Residue changes in a nanobody modelled against an LpdD-like chaperone-like domain

The target is an LpdD-like chaperone-like domain-containing protein from Paenibacillus, and the chain considered here may be only one domain of it. The binder is a nanobody of 122 residues. Both chains are numbered sequentially from their first residue, so the nanobody numbers follow no antibody scheme.

Target sequence: MSSWKVPEQAIQCRVTAIGRDWLIVLTGGDKESDHHIGAISTIYRDLETEEPQVMTQSIPGHKEHLLTEDMAQEAAQVLNGNITIIAGVHFDHLKKEQIAEVVDASWQVFRSTLYKHLNHN

Starting nanobody sequence: DVQLVESGGGSVQAGGSLRLSCAASGRLSSDFVVAWFRQAPGKEREFVVAIFLSDGDTSYADSVKGRFTISVDNAKDTVYLQMNSLKPEDTAVYYCAAIELPPGSPRSKFYWGLGTQVTVSS

The site on the target is mostly helical. One group of helix residues comprises Asp70, Gln73, Glu74, Gln77 and Val78, and another comprises Trp107, Arg111, Ser112, Tyr115 and Lys116. Pro52 lies in a strand, while Arg20, Asn80, Asn119, His120 and Asn121 lie in loops. The surface thus offers charged groups of both signs around a few greasy or aromatic patches.

Every structure here is computed, and the effect of each change is inferred from how a structure prediction model rates the interface, not from measurement.

In the starting model, the third binding loop (CDR3) of the nanobody supplies much of the contact. Its Phe110 packs against target Glu74, Gln77 and Val78, its Ile99 against target Tyr115, and its Arg107 forms a salt bridge with target Asp70. In CDR2, Phe52 covers target Tyr115 and Lys116, and Asp57 pairs with Lys116. Framework residues Phe37, Glu44, Arg45 and Phe47 extend the interface towards target Val78, Arg20, Gln77, Asn80 and Asn119. This design is the first reference.

The first step is Phe110→Ser, in CDR3. The replacement is predicted to weaken binding greatly, and the reference stays. Phe110 packs on target Glu74, Gln77 and Val78, whereas Ser110 only grazes Gln77. A small polar side chain probably cannot fill the space an aromatic ring occupies here.

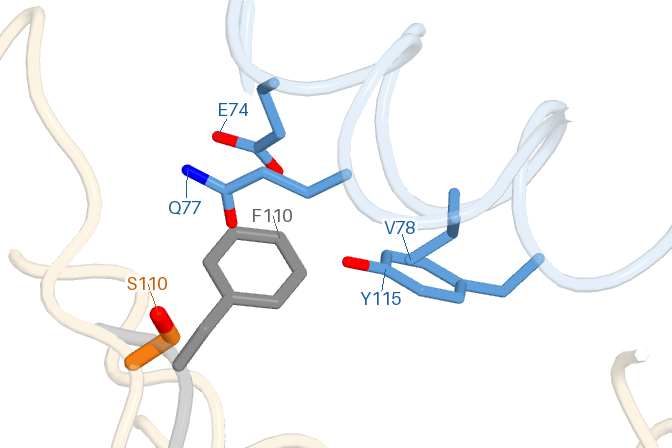
Close-up of Phe110→Ser, with the old side chain in gray, the new one in orange, and target residues Glu74, Gln77, Val78 and Tyr115 in blue. Here and below, any dashes link polar atoms that lie close in one sampled model; only those that persist from model to model count as bonds in the text.

Ile99→Leu, also in CDR3, is tried next on the same reference. It is predicted to destabilize the complex severely, so it is not kept. Ile99 rests on target Tyr115, but the model does not place the Leu99 variant reliably enough for its contacts to be read. The two side chains are equally greasy and similar in size; the contacts do not explain the loss.

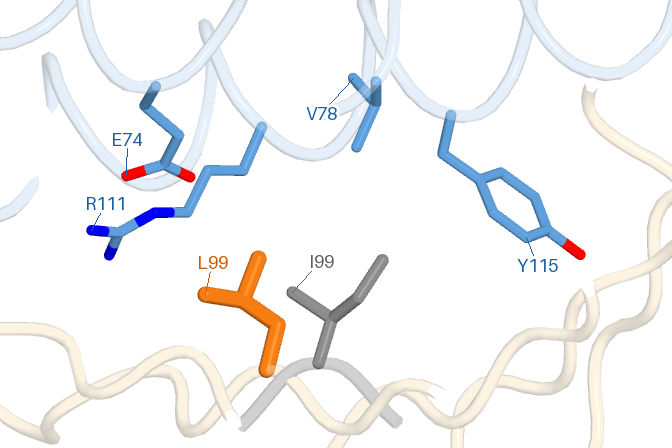
Close-up of Ile99→Leu, with target residues Glu74, Val78, Arg111 and Tyr115.

The third step joins Pro102→Gln + Ser108→Trp. Together they are predicted to diminish binding strongly, and the reference is retained. In the reference, the backbone of Pro102 hydrogen-bonds to target Arg111, and Ser108 hydrogen-bonds to target Glu74 and Arg111. The variant's placement is too uncertain to show what replaces these bonds. The bulk of Trp108 may be hard to fit where a small serine sat, but the pair does not separate the two effects.

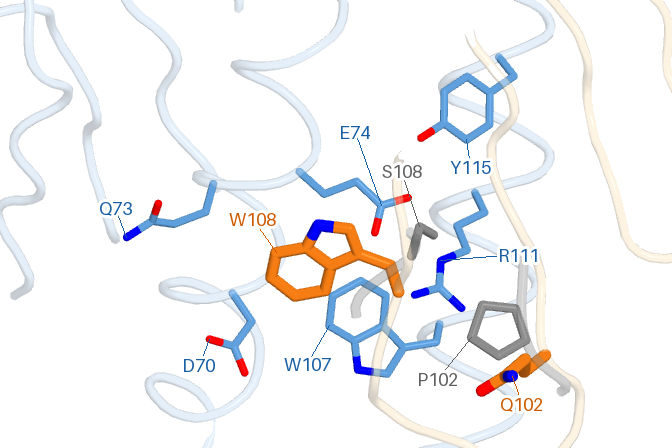
Close-up of Pro102→Gln and Ser108→Trp, with target residues Asp70, Gln73, Glu74, Trp107, Arg111 and Tyr115.

In step four, Leu101→His + Gly104→Ala is predicted to weaken binding, and neither replacement is carried forward. Leu101 packs on target Arg111 and Tyr115; His101 packs on Trp107 and Arg111 instead. The backbone hydrogen bond from Gly104 to Arg111 disappears, and Ala104 merely brushes target Asp104. Elsewhere, binder Ser59 gains a hydrogen bond to the backbone of Tyr115, but Phe47 loses Asn119 and Phe52 loses Lys116. The lost contacts plausibly outweigh the gain, with the blame unassigned between the two changes.

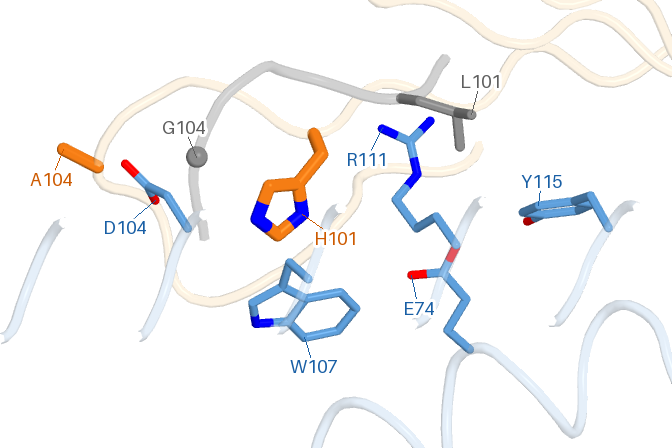
Close-up of Leu101→His and Gly104→Ala, with target residues Glu74, Asp104, Trp107, Arg111 and Tyr115.

Phe52→Leu + Arg107→Gln follows, pairing CDR2 with CDR3. The combination is predicted to destabilize the complex to a large degree, and the reference does not change. Phe52 packs on target Tyr115 and Lys116, and Arg107 holds its salt bridge with Asp70. No dependable placement is available for the variant, but leucine lacks the aromatic ring and glutamine lacks the charge, so either loss could contribute.

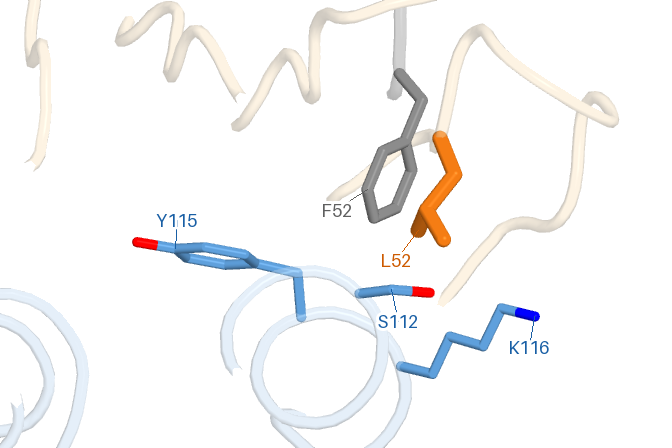
Close-up of Phe52→Leu, with target residues Ser112, Tyr115 and Lys116.

Step six tests Ser59→Gly + Ile99→Phe. Binding is predicted to diminish greatly, and the design is set aside. Ser59, in CDR2, touches target Lys116 and Asn119 only lightly, while Ile99 packs on Tyr115. The variant's pose is again unreliable. Phe99 is bulkier than isoleucine and may not fit against Tyr115, though this pair alone cannot say which change matters.

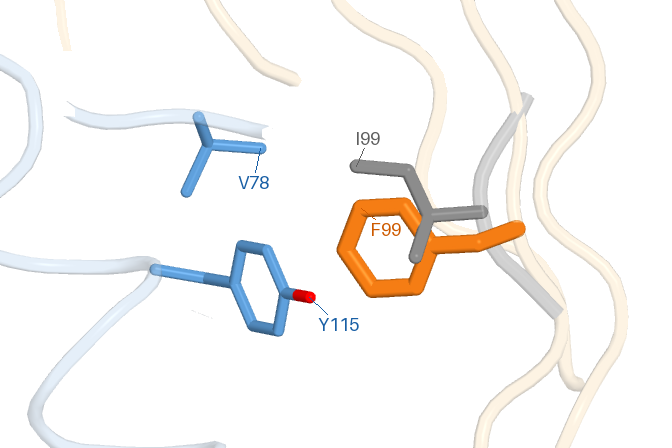
Close-up of Ile99→Phe, laid onto the earlier design's pose, with target residues Val78 and Tyr115.

Ser59→Gly is then made alone. It is predicted to strengthen binding, and the glycine variant becomes the reference. Gly59 makes only light contact, now with target Tyr115 and Lys116. Around it, Phe47 moves its packing from Asn119 to Val78, and Ala50 comes to pack on Tyr115, while Ser108 loses its hydrogen bond to Arg111. The smaller residue may let the nanobody sit closer to Tyr115. Since this change alone is favorable, the poor result of the preceding pair points to Phe99.

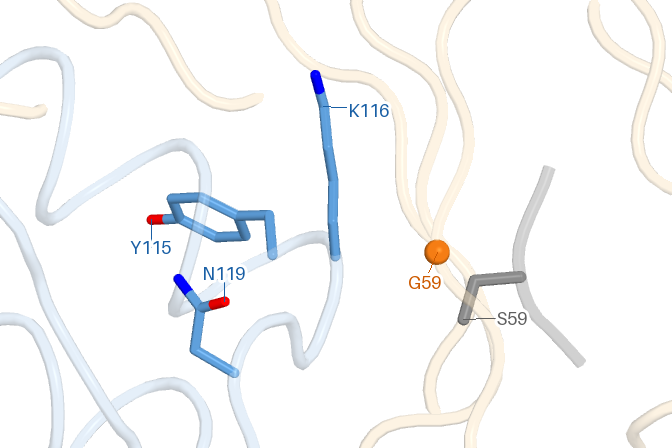
Close-up of Ser59→Gly, with target residues Tyr115, Lys116 and Asn119.

Step eight, on the Gly59 reference, is Ser108→Gly + Phe110→Tyr. The pair is predicted to weaken binding and is not adopted. Tyr110 keeps the packing on target Gln77 and adds a hydrogen bond to Tyr115. Gly108, having no side chain to bond with, gives up the hydrogen bond to Glu74 and only skims Glu74 and Arg111. That loss may count for more than the new bond, but the two changes are not isolated.

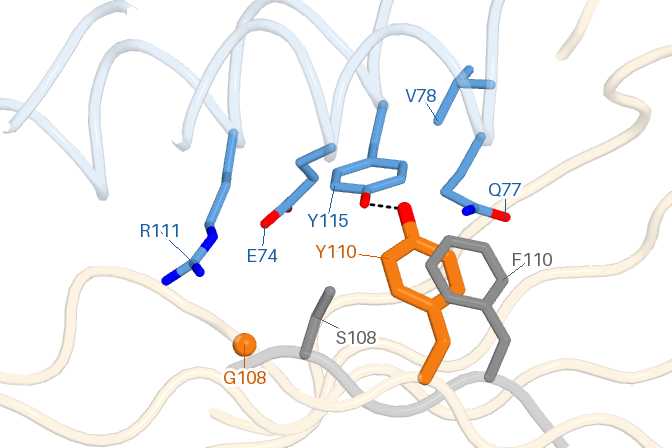
Close-up of Phe110→Tyr and Ser108→Gly, with target residues Glu74, Gln77, Val78, Arg111 and Tyr115.

Pro103→Thr + Gly104→Asp comes next in CDR3. Binding is predicted to stay essentially unchanged, so the reference is kept. Pro103 and Gly104 touch the target only lightly, and their replacements hold no lasting contact with it. Phe52 gains packing on Arg111. Little was at stake at these two positions, which may be why little changes.

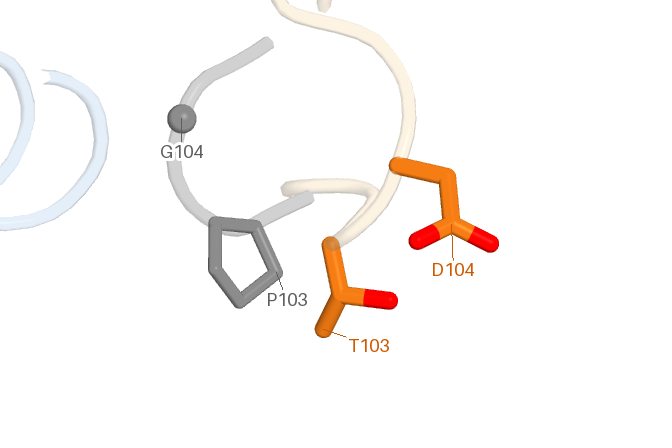
Close-up of Gly104→Asp and Pro103→Thr, with the old binder laid onto the new pose and no target residue close enough to be drawn.

In step ten, Gly104→Val + Phe110→Thr is predicted to destabilize the complex severely, and the reference stands. Phe110 packs on target Gln77, and Gly104 has light contacts around Trp107 and Arg111. The model gives no trustworthy position for the variant. Thr110, like the serine tried earlier, is small and lacks an aromatic ring, which may be part of the problem; the share owed to Val104 is unknown.

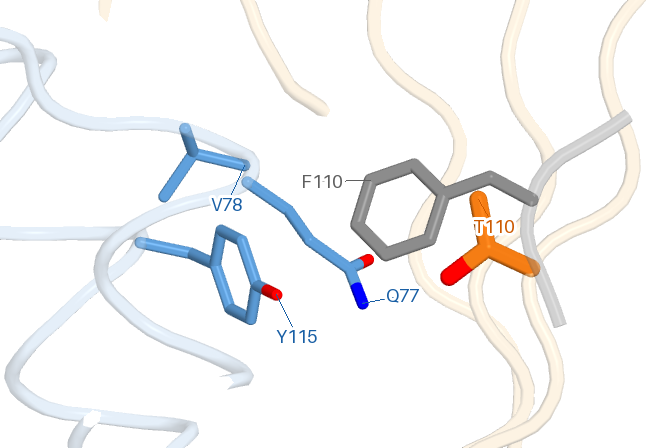
Close-up of Phe110→Thr, with target residues Gln77, Val78 and Tyr115.

Pro102→Glu is a single replacement. It is predicted to leave binding about as it was, and it is not carried forward. The backbone hydrogen bond from Pro102 to target Arg111 is lost, and Glu102 settles on no target residue. That bond therefore seems dispensable in this setting.

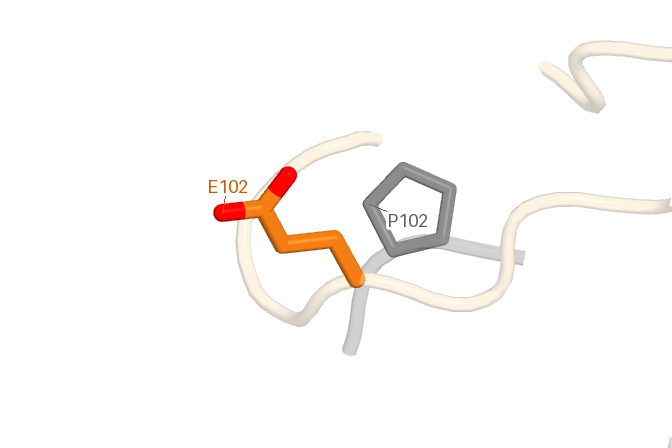
Close-up of Pro102→Glu, with no target residue close enough to be drawn.

Step twelve combines Gly59→Gln + Ser108→Asn, and is predicted to diminish binding greatly; the reference keeps Gly59 and Ser108. Gln59 does gain contacts, packing on target Lys116 and hydrogen-bonding to its backbone. Yet Ala50 loses Tyr115, Phe47 shifts from Val78 back to Asn119, and Asp57 no longer packs on Lys116. Asn108 gives up the bond to Glu74 and only lightly meets Arg111, although Phe110 gains Val78. The larger Gln59 may push neighboring residues away.

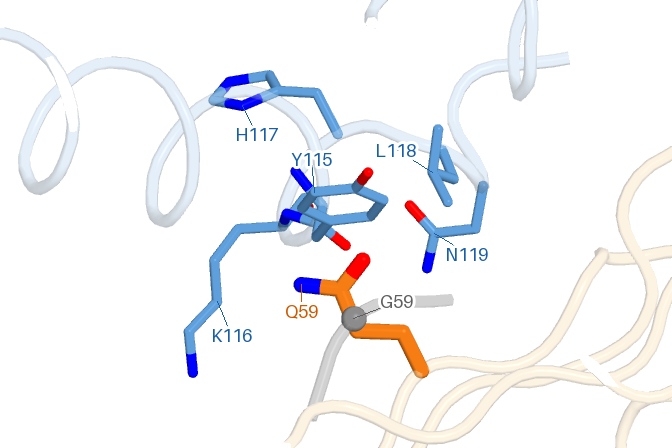
Close-up of Gly59→Gln, with target residues Tyr115, Lys116, His117, Leu118 and Asn119.

Val33→Ile + Leu101→Pro links CDR1 and CDR3. Together the replacements are predicted to boost binding, and both enter the reference. Val33 barely reaches target Tyr115, whereas the longer Ile33 packs on both Arg111 and Tyr115. Pro101 retains the packing on Arg111. Nearby, Arg107 gains Gln73, and Ser108 gains a backbone hydrogen bond to Glu74 and a side-chain one to Arg111. The extra greasy surface of Ile33 is a plausible contributor, but the pair is untested as singles.

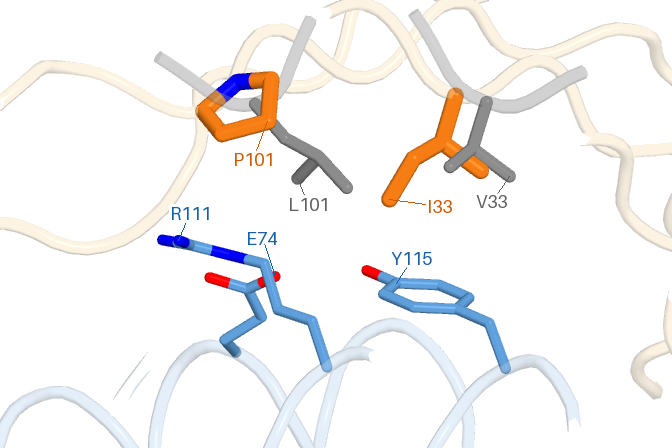
Close-up of Leu101→Pro and Val33→Ile, with target residues Glu74, Arg111 and Tyr115.

Step fourteen, built on that design, is Asp57→Ser + Ser108→Asp. The complex is predicted to be stabilized, and both replacements are carried forward. Ser57 exchanges the salt bridge with target Lys116 for a hydrogen bond, and Asp108 has no settled contact. The Arg107 contacts with Asp70 and the Pro101 packing on Arg111 also go. In return, Phe52 packs on Arg111, the backbone of Glu100 hydrogen-bonds to Arg111, and Pro102 packs on Trp107. These gains and losses do not clearly explain the improvement.

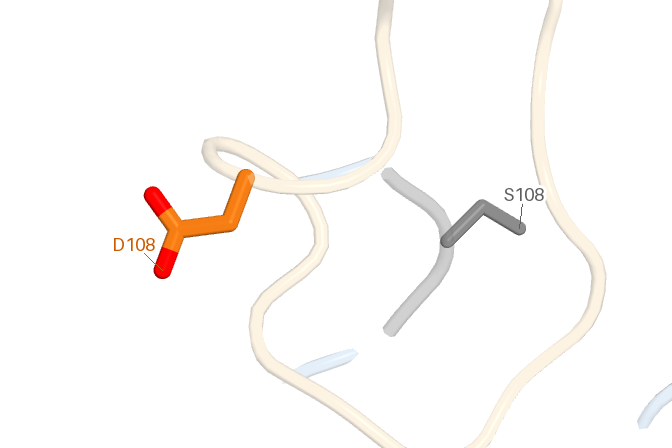
Close-up of Ser108→Asp, with the old binder laid onto the new pose and no target residue close enough to be drawn.

Phe52→Tyr + Pro101→Glu is tried on this newest reference. It is predicted to weaken binding greatly, and the reference is unchanged. Phe52 packs on target Arg111, Tyr115 and Lys116, while Pro101 touches Arg111 lightly. The variant cannot be placed with any assurance. Tyrosine adds a polar group to a packed ring, which may be unwelcome, but Glu101 could equally be responsible.

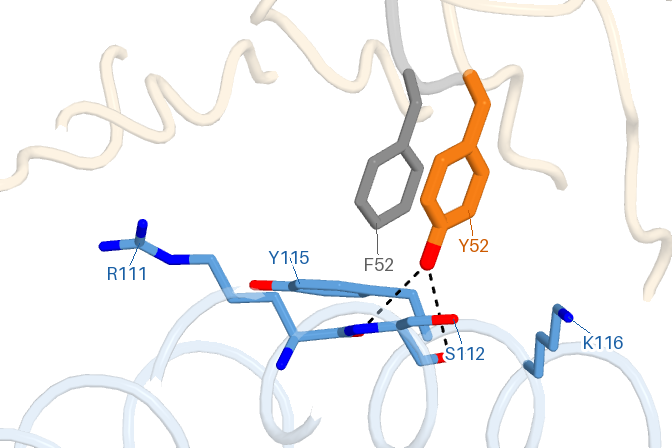
Close-up of Phe52→Tyr, with target residues Arg111, Ser112, Tyr115 and Lys116.

The best design overall is therefore the one from step fourteen, carrying Val33→Ile, Asp57→Ser, Ser59→Gly, Leu101→Pro and Ser108→Asp. It is predicted to bind far more strongly than the starting nanobody, and its modelled interface is confident.

Final nanobody sequence: DVQLVESGGGSVQAGGSLRLSCAASGRLSSDFIVAWFRQAPGKEREFVVAIFLSDGSTGYADSVKGRFTISVDNAKDTVYLQMNSLKPEDTAVYYCAAIEPPPGSPRDKFYWGLGTQVTVSS

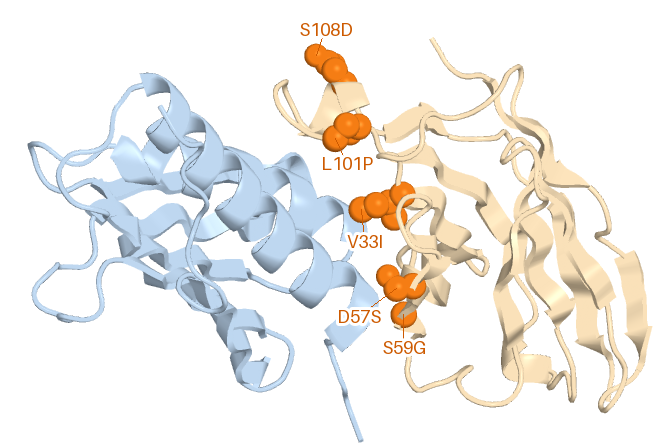
The whole final complex, with the target in pale blue, the binder in pale orange, and the side chains that differ from the start as orange spheres.

What this target wants, as far as the predictions go, is a well-fitted greasy surface around its Tyr115, Arg111 and Val78. They favor phenylalanine at binder position 110: serine alone is strongly unfavorable, and threonine and tyrosine appear only in losing pairs. They favor isoleucine at 99, where even leucine fails. Phenylalanine at 52 packs on Arg111, Tyr115 and Lys116 in the best model, and both alternatives fall in losing pairs. Isoleucine at 33 is favored more tentatively, together with proline at 101.

Position 59 favors glycine, with good evidence from the single change; a bulky side chain there is best avoided, even one that gains contacts of its own. Position 102 tolerates glutamate, and position 104 tolerates aspartate alongside Thr103, so neither needs a particular contact. Serine at 57 and aspartate at 108 are favored only as a pair, and the salt bridges to Lys116 and Asp70 prove dispensable in that context. The framework contacts of Phe37, Glu44, Arg45 and Phe47 recur in the best model, but no replacement tests them, so keeping them is a cautious choice rather than a demonstrated need.